Fitting a helical minibinder to a spondin domain

A surface made mostly of loops poses an awkward chemical problem. Its glycines and serines offer little side chain to hold, while its acidic groups and exposed backbone are already well served by water. A binder has to repay the cost of displacing that water. The site considered here, on a spondin domain-containing protein from Gammaproteobacteria, mixes these features with prolines and a few other nonpolar residues.

The target sequence is: MLSQTHFPRALGLSALVVLGLSACGSDNTKPTESAVDTPEPVQYRYQVTLTNLTQAQPLSPIAGVLHQQGQFWRIGEPASGALETLAEGGDNSAFLANTEVIAHYGGEAPISPGHTDEFTLSVEDVADSKLTLATMLVNTNDAFTGVNAVDLTPLAAGQSISLYGHGYDAGTEGNSELAQFIPGPAGMGEGFNAIRDDTNFVALHPGVVSADDGLAQSALGAQHRFDNPVIKVVITRIE

The starting design is a minibinder of 77 residues: MKKEFTKEEKEEIKKEMREQWKFLKKKYPGDPELALIGIFLKGKKLLGLEPVRRYAEKNNLDPKEFDVDKFLEEVLN

A model of the two together, with the target as the first chain:
Amino acid sequence: MLSQTHFPRALGLSALVVLGLSACGSDNTKPTESAVDTPEPVQYRYQVTLTNLTQAQPLSPIAGVLHQQGQFWRIGEPASGALETLAEGGDNSAFLANTEVIAHYGGEAPISPGHTDEFTLSVEDVADSKLTLATMLVNTNDAFTGVNAVDLTPLAAGQSISLYGHGYDAGTEGNSELAQFIPGPAGMGEGFNAIRDDTNFVALHPGVVSADDGLAQSALGAQHRFDNPVIKVVITRIE
Amino acid sequence: MKKEFTKEEKEEIKKEMREQWKFLKKKYPGDPELALIGIFLKGKKLLGLEPVRRYAEKNNLDPKEFDVDKFLEEVLN
Repeated sequence: MLSQTHFPRALGLSALVVLGLSACGSDNTKPTESAVDTPEPVQYRYQVTLTNLTQAQPLSPIAGVLHQQGQFWRIGEPASGALETLAEGGDNSAFLANTEVIAHYGGEAPISPGHTDEFTLSVEDVADSKLTLATMLVNTNDAFTGVNAVDLTPLAAGQSISLYGHGYDAGTEGNSELAQFIPGPAGMGEGFNAIRDDTNFVALHPGVVSADDGLAQSALGAQHRFDNPVIKVVITRIE
Repeated sequence: MKKEFTKEEKEEIKKEMREQWKFLKKKYPGDPELALIGIFLKGKKLLGLEPVRRYAEKNNLDPKEFDVDKFLEEVLN
């Protein structure tokens, strides 16, 4: 029986041992597998955390990308359409779809004040990635924060770097704190506006003006004010 | 934006919005305002700004009382 039944490992195994004999190690899985023609890819994995340092500015779902070339904004230059859409309405989809992007993470929820979002980005055989993060301060017209084209090449496995991000004005909407222009619950805002009516360049954000600061029509209270830095980013190379 | 959605598109939008709302309530059980921010950002992405803004203007928004199915009925019909 073999209710065990089995097998005598001896029984079939004698035959298997014989089989193992000469050829065993040589099942030449030849294979049509092409494992021999290509070295194993080198993995580069990065764990990223972003912490919201503000008192009352939720951050929109993160856009996090790896890329090898370029920058996603420059102080003194116009915002791209993708950055404009993100900064005005928290929509990260065009930012994530940029043709320079080789890996991405799109957040699915806002990041509350004092909280951290954490994710991993990976690429194969790319040792010279740059990291860019962007997210909107949602109780603003067009303020965003992030880190821009951070060179990860020097980061060895097991090492971390820490960065702070500042609040930026995308330059695409005026900094009117009137309720009709602020997209979060503090205002009835419009989000994305394709017609630019501000300075038309990216700059450090001067902070919001609240009703408590004397702008009587502001939908914002003193708690919505922010100062730099607005985020902390930690990047750890895991592999 | 006045985009007409097909029946299939409407059903997919409803599915995504309901799944997102369930996720946000689970993620932020003590913060209905943050959950409301999240669902409105998702709504603006899927539906455009105008339907979300019009809904907000027509209704008194209490984050604790937000009903995603009522929202979807009003903006897709």

All structures and effects described here come from a predictive model rather than measurement, and real binding may differ. Each mutant is made from, and compared with, the running best, which at first is the starting design.

The first mutant, F23L, is a poorer predicted binder. It trades an aromatic ring in the binder's first helix for a smaller, branched side chain. Neither version is placed reliably on the target, so contacts cannot explain the loss.

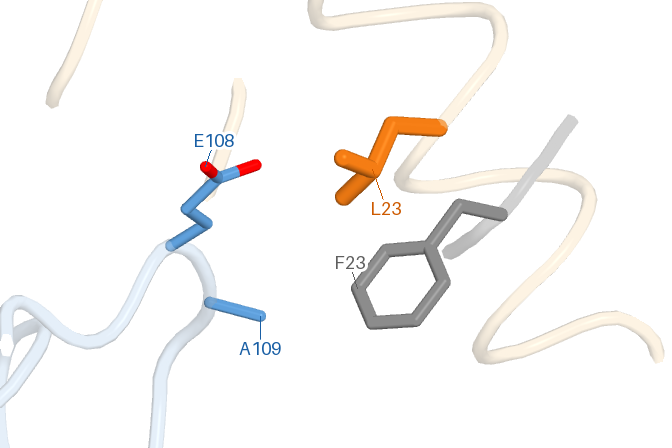
F23L near target Glu108 and Ala109, with the old side chain in gray, the new one in orange and target residues in blue. The close-ups each come from a single predicted structure, whose polar contacts are dashed; the text goes by what most predictions agree on, which may be fewer bonds.

E33F, in the second helix, is predicted to bind more weakly. A negative charge gives way to a large nonpolar ring, but the binder still has no settled position, and the cause is unclear.

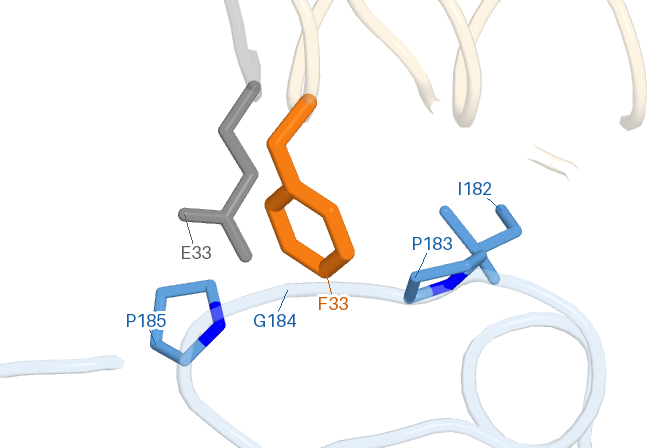
E33F with target Ile182, Pro183, Gly184 and Pro185.

With K45A, predicted binding is weaker. Alanine removes a long, positively charged side chain from the far end of the second helix. Both placements are too uncertain to identify a lost contact.

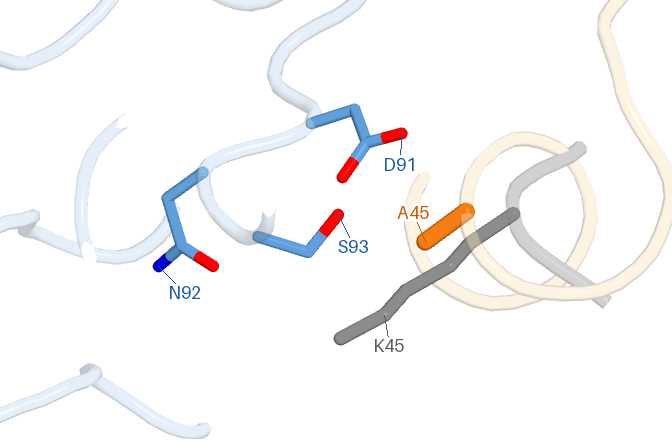
K45A with target Asp91, Asn92 and Ser93.

P51A leaves predicted binding about the same. Replacing this rigid proline in the third helix restores a backbone amide hydrogen, but the way the binder meets the target remains unresolved.

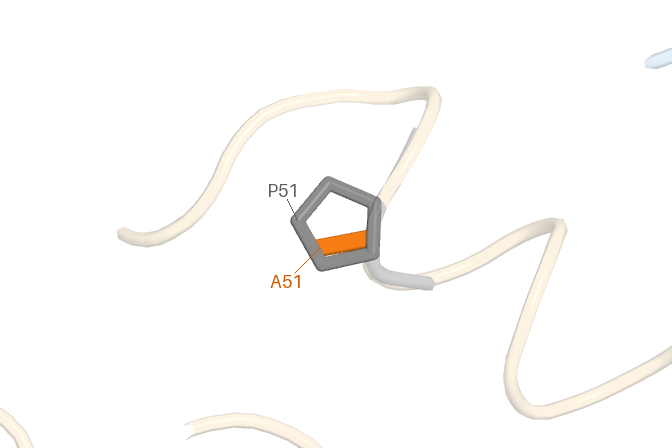
P51A, with the old binder laid onto the new pose and no target residue near enough to draw.

Y28H also makes little difference to predicted binding. Histidine puts a smaller, more polar ring in the loop after the binder's first helix, and neither ring yields a dependable complex.

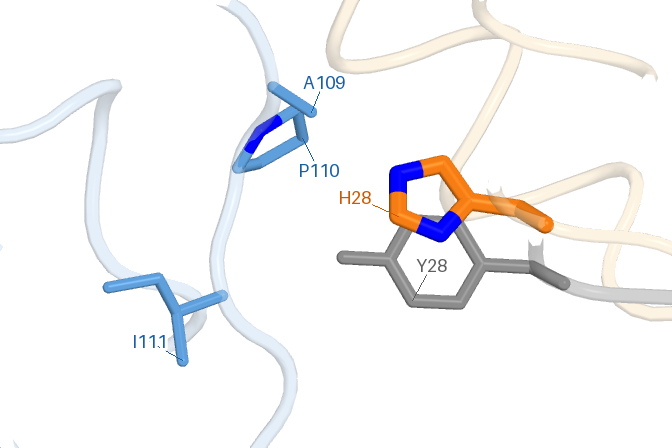
Y28H with target Ala109, Pro110 and Ile111.

E33R is a poorer predicted binder. It reverses the charge, again with no trustworthy contacts to inspect. Glutamate outperforms both phenylalanine and arginine here, perhaps because it suits the start of a helix. The starting design remains the running best.

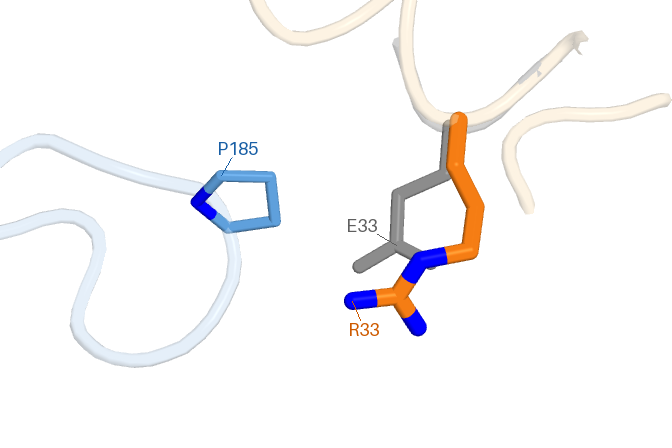
E33R with target Pro185.

K44F is predicted to bind more tightly and becomes the running best. With lysine at this position in the second helix, the binder has no clear seat. With phenylalanine it settles onto the target, the new ring lying against target Gly89, Leu178 and Phe181. The likely reason is that leucine and phenylalanine form a greasy patch, while glycine lets a flat ring approach the backbone. Covering that surface with a ring is favorable, whereas burying a charged lysine there would be costly.

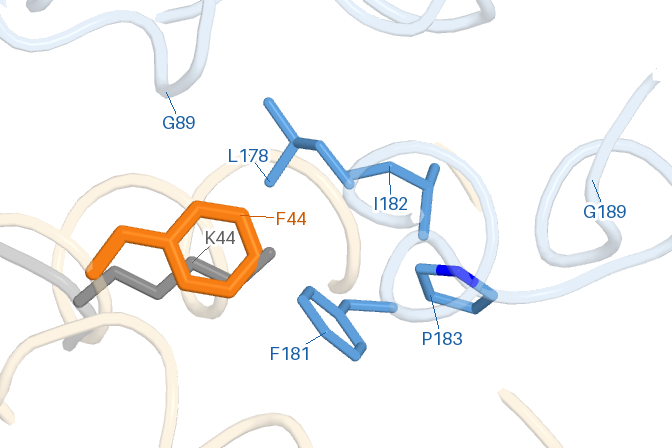
K44F with target residues including Gly89, Leu178 and Phe181.

On this background, Y28W gives a poorer predicted binder. The binder's Tyr28 rests against target Pro110 and forms a hydrogen bond to its backbone. With tryptophan, the binder's placement becomes uncertain again, which suggests that the double ring is too bulky for this spot.

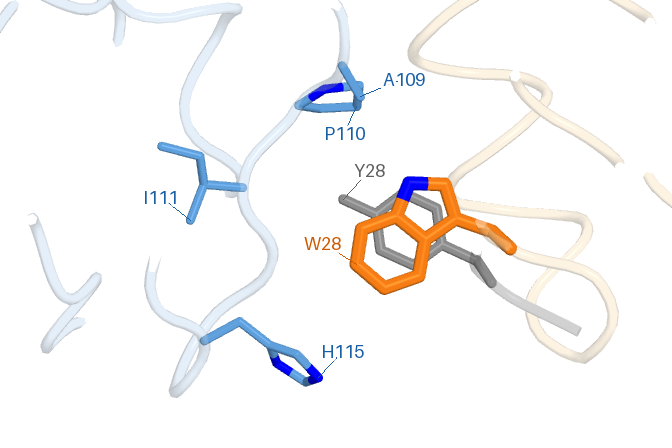
Y28W with target Ala109, Pro110, Ile111 and His115.

Y28F is a better predicted binder and is carried forward alongside K44F. Removing the hydroxyl gives up the hydrogen bond, but the ring now lies against target Ala109 as well as Pro110. An interface hydrogen bond must compete with bonds to water, so this one may be worth less than the added nonpolar contact. Taken with histidine and tryptophan, the result points to a preference for a nonpolar ring of moderate size, although histidine was tried only before the binder had a defined position.

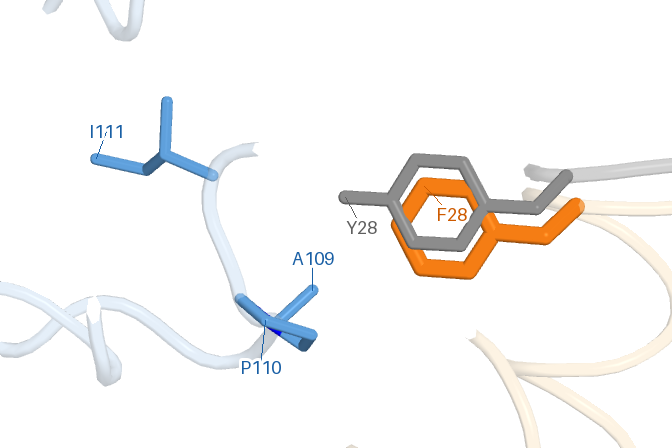
Y28F with target Ala109, Pro110 and Ile111.

K45I is predicted to bind far more weakly. In the running best, Lys45 lies against target Asp91, and with isoleucine the complex is no longer well defined. A flexible, positive side chain plausibly suits this acidic neighbor better than a nonpolar one, a reading that also fits the earlier loss with alanine.

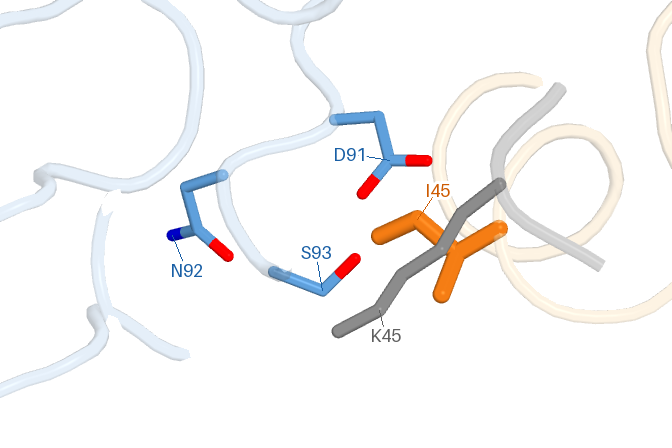
K45I with target Asp91, Asn92 and Ser93.

G38I yields a much poorer predicted binder. Gly38, in the middle of the binder's second helix, only grazes target Pro110, yet the mutant loses its reliable placement. Glycine probably lets the helix come close to the target, leaving no room for a bulky branched side chain.

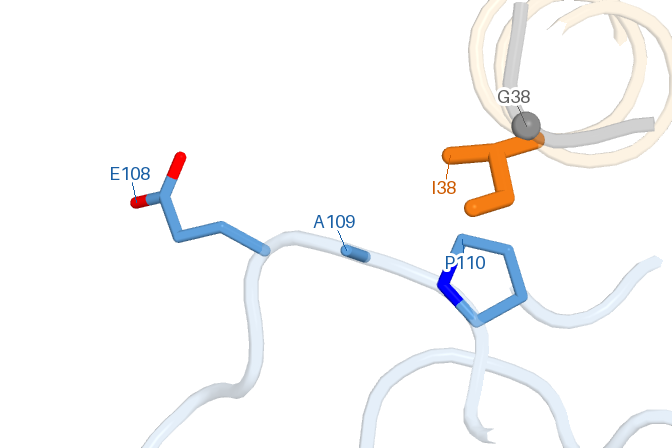
G38I laid onto the earlier design's pose, with target Glu108, Ala109 and Pro110.

Predicted binding weakens with L24N. Leu24, in the binder's first helix, makes light contact with target Ala109 and Pro110, whereas asparagine keeps no consistent contact. The neighboring binder residue Phe23 also loses its hold on Ala109, so the leucine may help position the side chains around it.

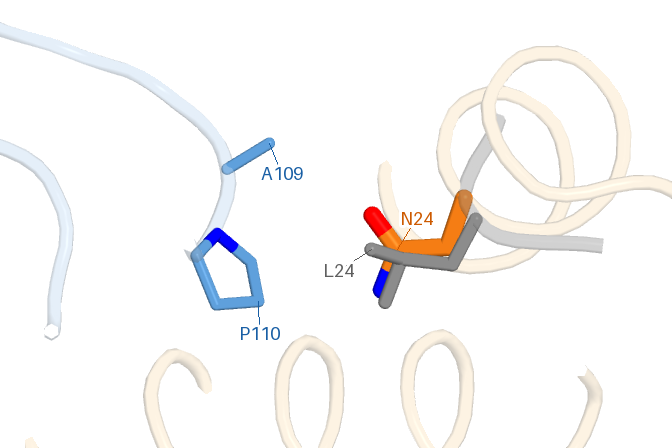
L24N with target Ala109 and Pro110.

L49K is predicted to bind about as tightly as the running best and is not kept. Leu49, in the binder's third helix, just brushes target Glu88 and Gly89. Lysine lies against Glu88 and forms a hydrogen bond to its backbone. The cost of ordering a flexible side chain and stripping away its water may cancel that gain.

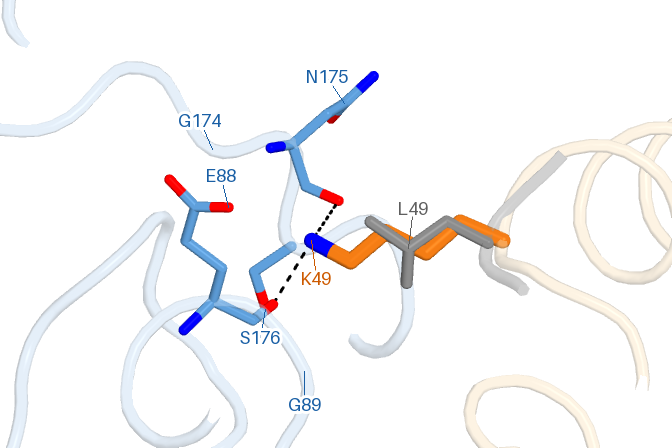
L49K with target residues including Glu88 and Gly89.

L41F is a far poorer predicted binder. Leu41, in the binder's second helix, nestles against target Ser60 and Val138, while the phenylalanine mutant has no dependable position. Both side chains are hydrophobic, so the ring's size or shape is the likely trouble.

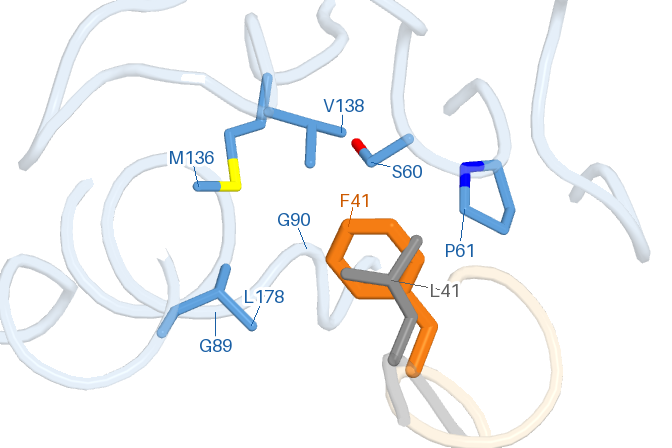
L41F with target residues including Ser60, Pro61 and Val138.

L41A, at the same position, is also predicted to bind much more weakly. The defined complex is lost again, presumably because alanine is too short to reach target Ser60 and Val138. Losses with both a larger and a smaller side chain suggest a space that leucine fits closely.

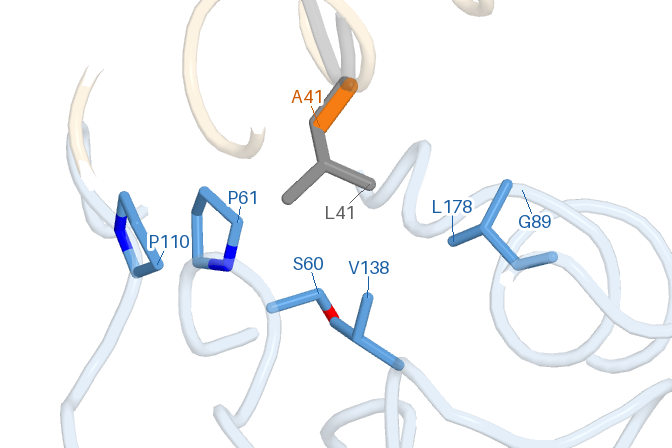
L41A laid onto the earlier design's pose, with target residues including Ser60, Pro110 and Val138.

L34M is a far better predicted binder and becomes the running best. Leu34, early in the binder's second helix, sits against target Pro58 and Pro110. Methionine keeps both contacts and also reaches target Ser112. Its longer, unbranched chain can probably follow the surface around the prolines more closely, though the added contact alone may not explain so large a gain.

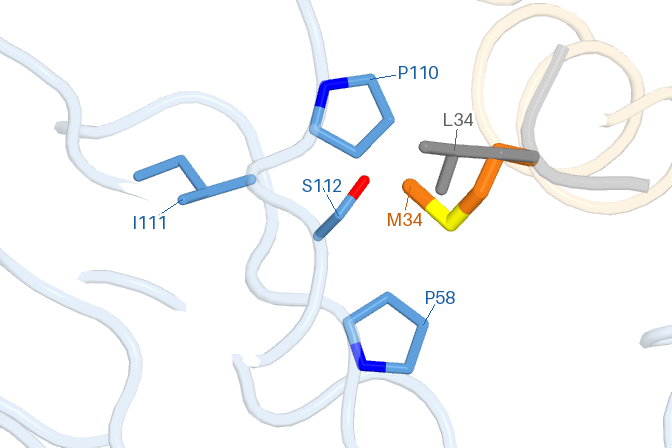
L34M with target Pro58, Pro110, Ile111 and Ser112.

The best design overall is Y28F/L34M/K44F, which has a confidently modelled interface and is predicted to bind far more tightly than the start.

Its sequence is: MKKEFTKEEKEEIKKEMREQWKFLKKKFPGDPEMALIGIFLKGFKLLGLEPVRRYAEKNNLDPKEFDVDKFLEEVLN

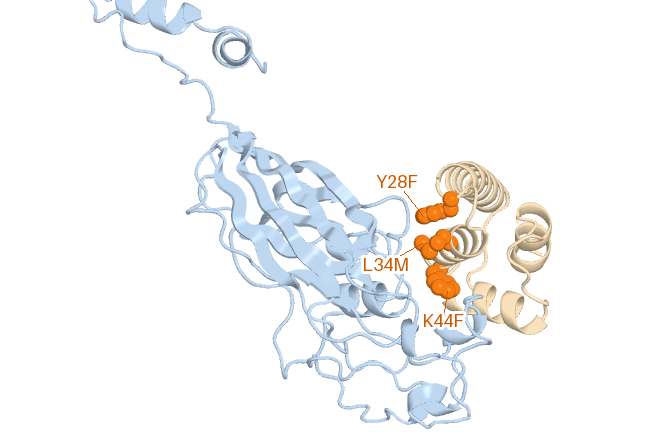
The final complex, with the target in pale blue, the binder in pale orange and the Y28F/L34M/K44F side chains as orange spheres.

For this target, the predictions favor a closely fitted nonpolar face on the binder's second helix. That means a flexible methionine at position 34 against target Pro58, Pro110 and Ser112, a leucine at 41 against Ser60, Pro110 and Val138, and an aromatic ring at 44 against Gly89, Leu178 and Phe181. The binder's Leu36, Ile37 and Phe40 extend this face over the target stretch from Phe181 to Pro183, although no mutant tests them.

Around that helix, the predictions favor phenylalanine at binder position 28 over target Ala109 and Pro110, with the binder's Phe23 and Leu24 in support. They also favor keeping the binder's Glu33, its small Gly38, and its Lys45 beside target Asp91. The changes to avoid are bulk at 38, an oversized ring at 28, a larger or smaller side chain at 41, a short polar one at 24 and a nonpolar one at 45. In these models, a well-fitted nonpolar side chain does more for binding than a hydrogen bond to the target's backbone from position 28 or 49.